Q: The target is a sigma-70 family RNA polymerase sigma factor from the Bacillus cereus group, and the binder is a nanobody. Residues are numbered sequentially along each chain.

Target sequence: MAKAIEDVRVMSDEEFMSKYENLVHHFIWKRYKGRLDIVKGNTGLEMEDLVQCGMIGLIKARRDFNPNLGYQFSTYAIPKIHGEVGKLIMNSHKIKVPRTLYILRGK

Starting nanobody: QVQLVESGGGLVQPGGRLRLSCAASGFSDGIDMNQWYRQSPGTERELVAAIWVDDGRTDYGDSVKGRFTISRDNAKTTVYLEMNSLKPEDTATYYCSALTGFDQYWGRGTQVTVSS

All structures and outcomes here are computed, not measured: each effect is read from how a structure prediction model scores the interface. The first mutation is G101→Y, in CDR3. What does it do?

A: The starting design has no dependable predicted placement on the target, so what G101 touches is unknown. The mutation swaps the smallest residue for a large aromatic one, and the design ranks lower. Y101 has no reliable pose either, so the contacts offer no explanation. G101 stays.

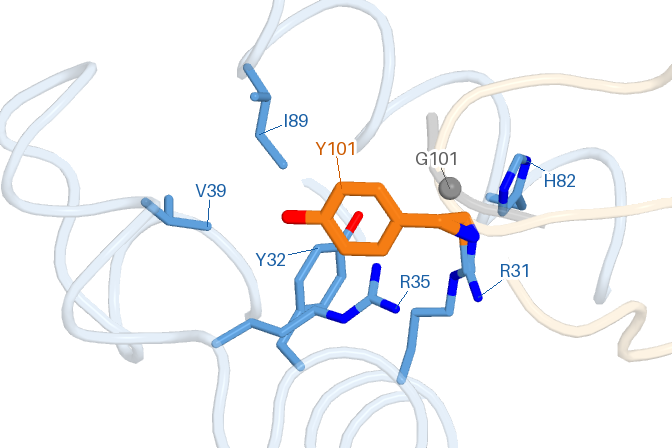
G101→Y, with the old side chain in gray, the new one in orange and target residues R31, Y32, R35, V39, H82 and I89 in blue. In every panel, a dashed line is a polar contact in that particular model; the description keeps to bonds found in a majority of the models.

Q: Next come three mutations together: D29→Q in CDR1, plus D54→N and D59→Y in CDR2. What happens when three acidic residues go at once?

A: None of the three has a trustworthy contact beforehand. Together they are predicted to weaken binding, and the new side chains have no settled pose. All three remove negative charge, which may matter against a target surface rich in lysine and arginine, but the design can't say which one is responsible. The three aspartates stay.

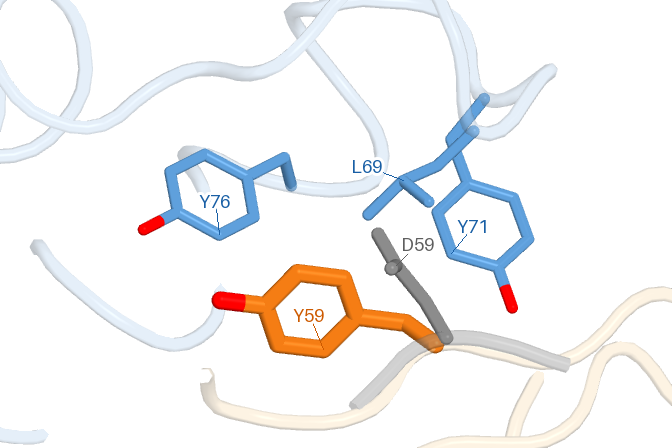
D59→Y, with the old binder laid onto the new pose, near target residues L69, Y71 and Y76.

Q: What about F102→Y in CDR3, which only adds a hydroxyl to the ring?

A: F102's partners are also unknown at this stage. The design ranks lower than the running best, and Y102 gains no dependable placement. The contacts don't show why so small a change should count. F102 stays.

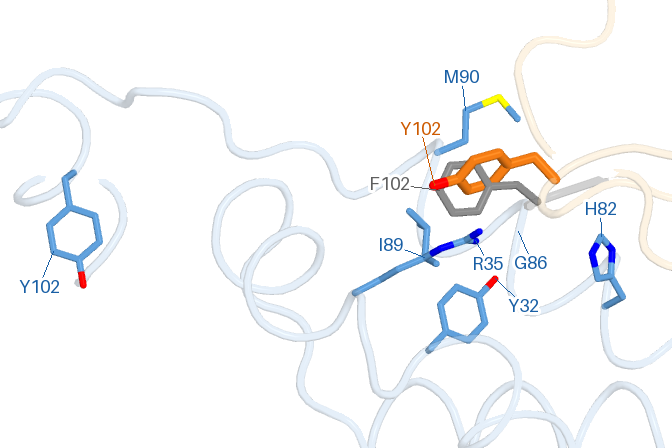
F102→Y, near target residues Y32, R35, H82, G86, I89, M90 and Y102.

Q: And W52→F in CDR2, one aromatic for a smaller one?

A: Again, the old residue has no reliable contact to compare. This mutation is predicted to strengthen binding, and the complex now has a pose that can be read. F52 rests against the target's I78, a greasy helix residue. A likely reason is that the smaller ring suits this spot better than the bulky indole. F52 joins the running best.

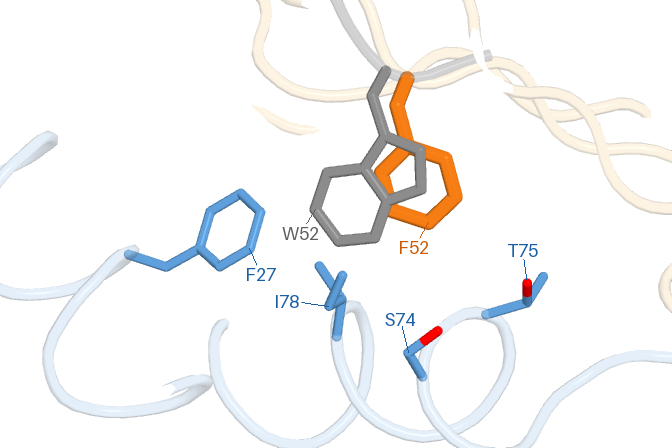
W52→F, near target residues F27, S74, T75 and I78.

Q: With F52 in place, what does R57→K in CDR2 do? Both side chains are positively charged.

A: R57 makes only a slight contact with the target's S74. Even so, the lysine design ranks lower, and K57 has no dependable pose. Charge alone evidently doesn't replace the arginine; its greater capacity for hydrogen bonds may be what is missed, though so light a contact explains little. R57 stays.

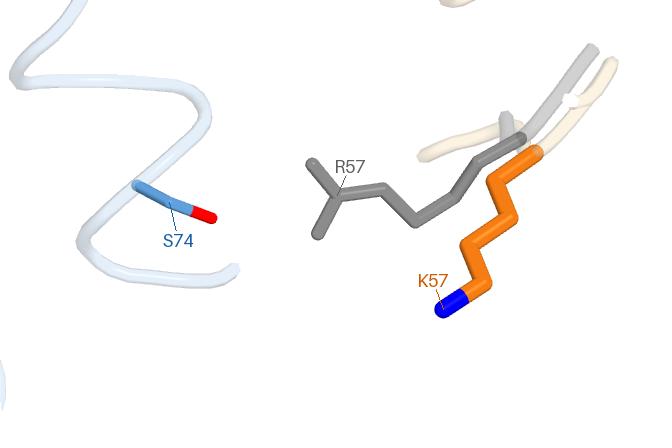
R57→K, near target residue S74.

Q: M33→W in CDR1 puts a much larger side chain at the interface. How does it fare?

A: M33 nestles against T75 and I78 on the target. With tryptophan there, predicted binding weakens by a large margin and the confident pose is lost. The probable reason is size: a flexible, medium-sized side chain fits where a broad, rigid one may not. M33 stays.

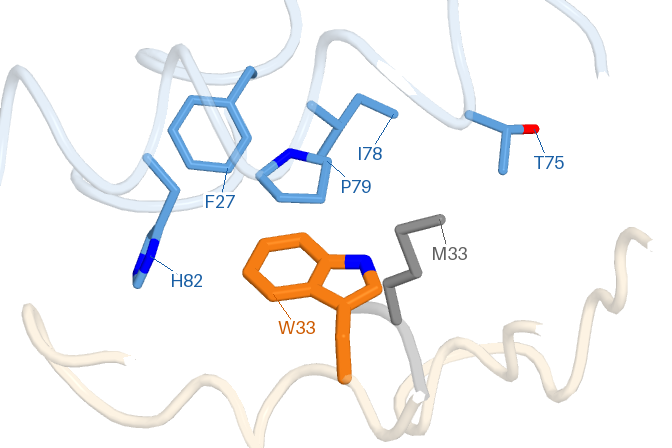
M33→W, near target residues F27, T75, I78, P79 and H82.

Q: Now three together: F52→D in CDR2, with F102→Y and D103→P in CDR3. What do the old residues do, and what follows?

A: F52 covers I78. The binder's F102 sits among the target's Y32, V39, I89 and Y102, while D103 forms a salt bridge with the target's R99. Despite all that is altered, the design ranks level with the running best. D52 has no steady contact. The binder's Y102 shifts to G86, M90, R99 and the target's own Y102, with a hydrogen bond to R99, and P103 meets I103. Elsewhere, D32 moves from R31 to K30 and H82, M33 loses T75, and the backbone of T100 bonds to R31. New contacts may offset lost ones, but the parts can't be separated. None is carried forward.

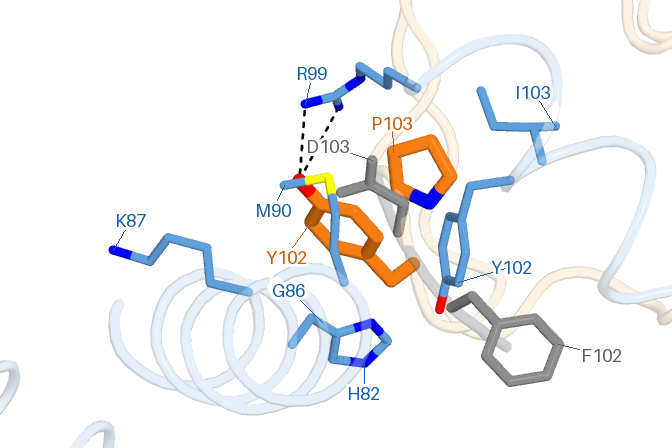
F102→Y and D103→P, near target residues H82, G86, K87, M90, R99, Y102 and I103.

Q: Another trio: G30→D in CDR1, F52→D in CDR2 and D103→S in CDR3?

A: G30's backbone hydrogen-bonds to the target's R31, F52 packs on I78, and D103 holds its salt bridge with R99. This combination ranks far lower, and none of the new residues has a reliable pose. Losing both the greasy contact and the salt bridge could contribute, but blame can't be assigned to one mutation. The running best is unchanged.

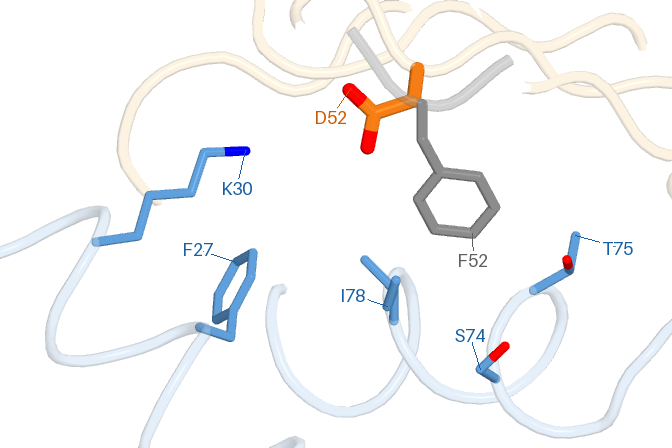
F52→D, near target residues F27, K30, S74, T75 and I78.

Q: What does Q35→L do, at the end of CDR1?

A: Q35 only grazes the target's P79. The mutation leaves predicted binding about where it was, and L35 grazes P79 in the same way. With so little contact before or after, a change in polarity has little to act on. Q35 stays.

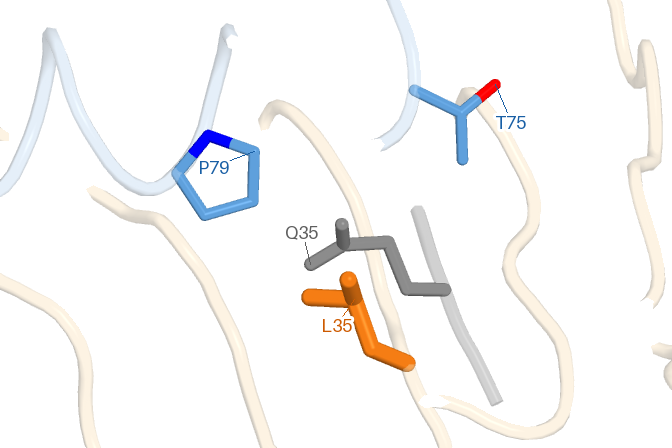
Q35→L, near target residues T75 and P79.

Q: And Q104→E, which adds a negative charge late in CDR3?

A: Q104 also makes just a light contact with P79. The design neither gains nor loses noticeably in rank. E104 has no steady partner, while the binder's D32 picks up contact with the target's F27. An added charge that meets no basic residue would be expected to bring little. Q104 stays.

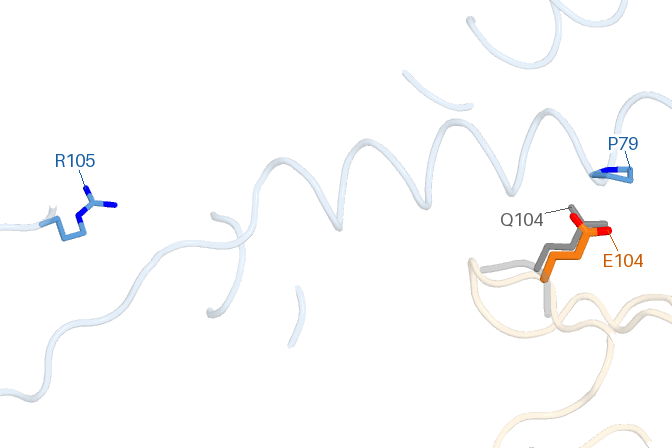
Q104→E, near target residues P79 and R105.

Q: Three CDR3 mutations now: T100→A, F102→Y and D103→S. What is at stake?

A: T100 hydrogen-bonds to the target's R31, F102 packs on Y32, V39, I89 and the target's Y102, and D103 pairs with R99. The triple is predicted to strengthen binding, even though that salt bridge goes. A100 lies lightly against R31 and H82, the binder's Y102 packs on Y32, I89 and M90, and S103 brushes H82. The backbone of G101 now bonds to R31, and D32 trades packing on R31 for F27. A rearranged loop may explain the gain, but no single mutation earns the credit. All three join F52 in the running best.

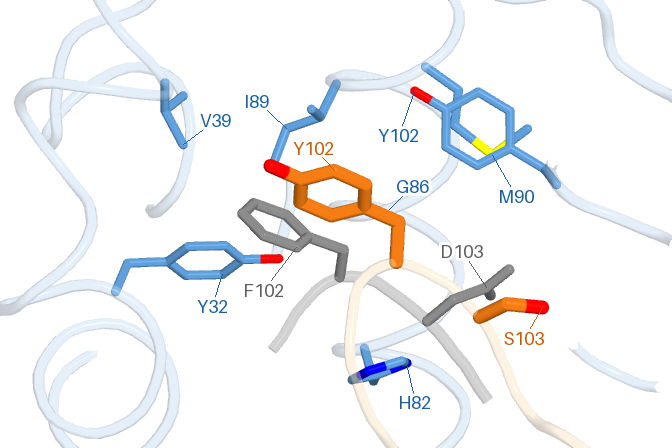
F102→Y and D103→S, near target residues Y32, V39, H82, G86, I89, M90 and Y102.

Q: Position 101 comes up again in this new background, as G101→W. What does the large ring do?

A: G101 contributes through its backbone, with hydrogen bonds to R31 and H82. The tryptophan design ranks about equal to the running best. W101 packs on R31, Y32, R35 and G106 and keeps the backbone bond to H82, but the one to R31 goes, and M33 loses I78. The added packing may simply be paid for by those losses. G101 stays.

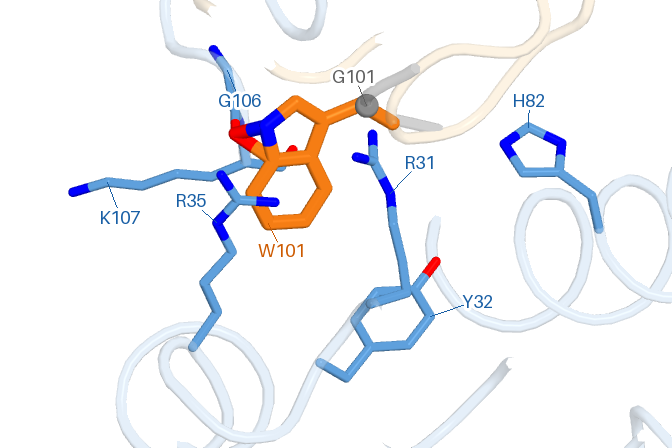
G101→W, near target residues R31, Y32, R35, H82, G106 and K107.

Q: A100→Q replaces a small CDR3 residue with a longer, polar one. What follows?

A: A100 sits lightly against R31 and H82. With glutamine, the design falls far below the running best, and the confident pose disappears. The longer side chain probably crowds a place that suits a small one. A100 stays.

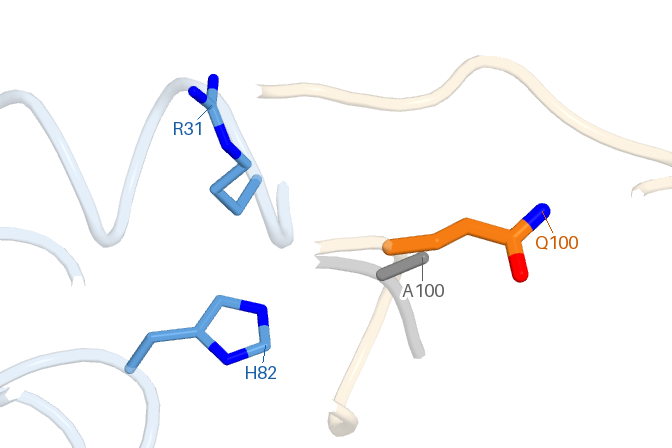
A100→Q, near target residues R31 and H82.

Q: D32→F in CDR1 gives up a charge for an aromatic ring. Is that a good trade?

A: D32 packs on the target's F27 and forms a salt bridge with R31. Replacing it is predicted to strengthen binding. F32 keeps the contact with F27, lies against R31 and adds H82; the backbones of A100 and S103 also bond to H82. D29 loses its packing on R35, and G101 its backbone bond to H82. An aromatic ring can stack with F27 and H82 and still pack on arginine, which may outweigh the lost charge pair. F32 joins the running best.

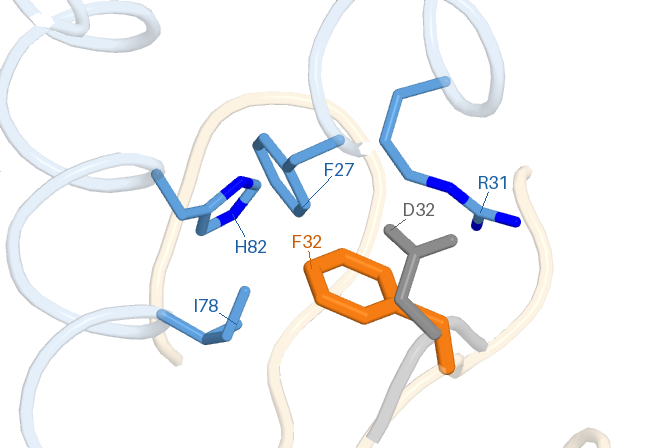
D32→F, near target residues F27, R31, I78 and H82.

Q: And D54→G in CDR2, which removes the side chain altogether?

A: D54 forms a salt bridge with the target's K30. Without it the design ranks lower, and G54 has no steady contact. The lost charge pairing is the natural explanation, and it fits the earlier trio in which D54→N took part. D54 stays.

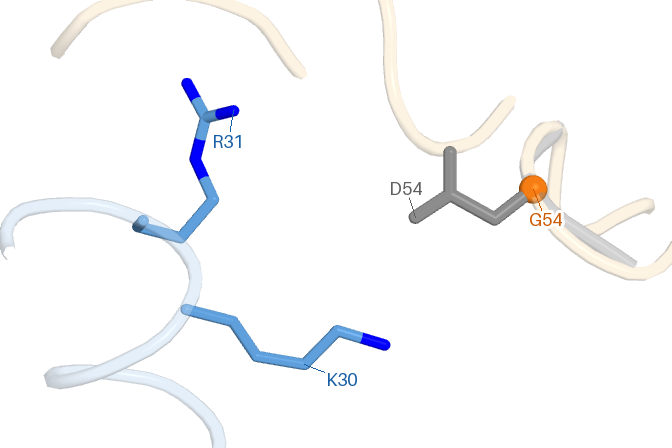
D54→G, near target residues K30 and R31.

Q: What does Y102→L do to the CDR3 tyrosine?

A: The binder's Y102 packs on Y32, R35, I89 and M90 and hydrogen-bonds to R35. Leucine leaves the predicted binding essentially unchanged. L102 keeps I89 and M90 and adds G86, but gives up Y32 and R35. Greasy contact may be enough to hold this position level. Y102 stays.

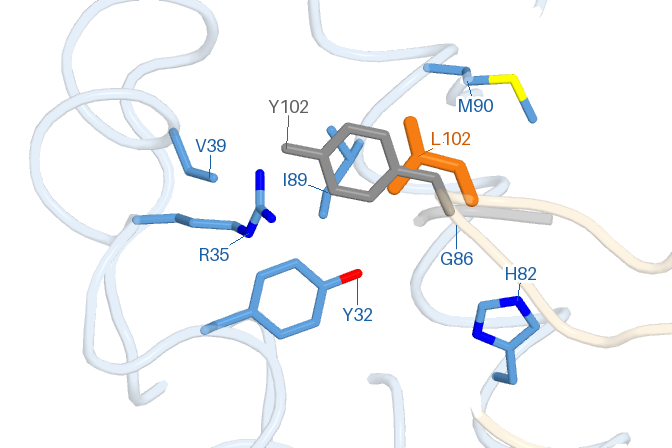
Y102→L, near target residues Y32, R35, V39, H82, G86, I89 and M90.

Q: Which design ranks highest overall?

A: The one carrying D32→F, W52→F, T100→A, F102→Y and D103→S. It ranks far higher than the starting design, and its predicted interface is confident.

Highest-ranked nanobody: QVQLVESGGGLVQPGGRLRLSCAASGFSDGIFMNQWYRQSPGTERELVAAIFVDDGRTDYGDSVKGRFTISRDNAKTTVYLEMNSLKPEDTATYYCSALAGYSQYWGRGTQVTVSS

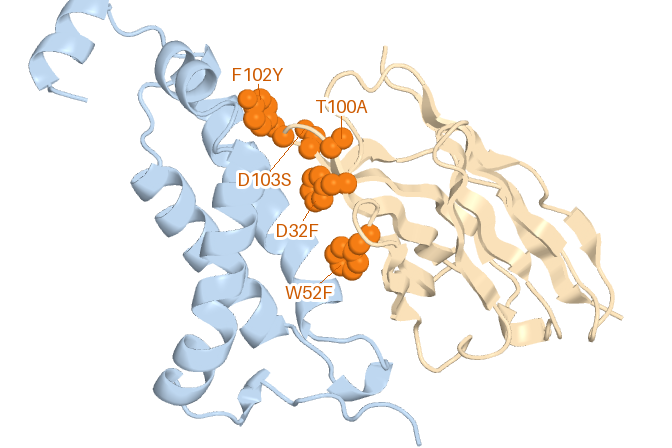
The whole complex, with the target in pale blue, the binder in pale orange and the side chains that differ from the start as orange spheres.

Q: What, then, does this target want from a binder?

A: The predictions favor acidic side chains facing its basic patch. D54 pairs with K30, and both designs that change it rank lower. D29 pairs with R35, and D59 bonds to T75 and the backbone of Q72, but those two were changed only alongside D54, so their own weight is uncertain.

They also favor fitted greasy and aromatic contacts: phenylalanine at 32 against F27, R31 and H82, and methionine rather than tryptophan at 33. At 52, phenylalanine ranks above tryptophan; aspartate there was tried only in combinations, with mixed results. Position 102 sits by I89 and M90 and accepts tyrosine or leucine in the later background, though F102→Y alone ranks lower in the starting one.

In CDR3, keep position 100 small, since glutamine there is predicted to be very costly. Large rings at 101 bring no gain, and the value of serine at 103 was never isolated. Arginine at 57, which bonds to S74, is preferred to lysine. Positions 35 and 104 seem to matter little. The main things to avoid are oversized side chains at 33 and 100 and the loss of the negative charge at 54.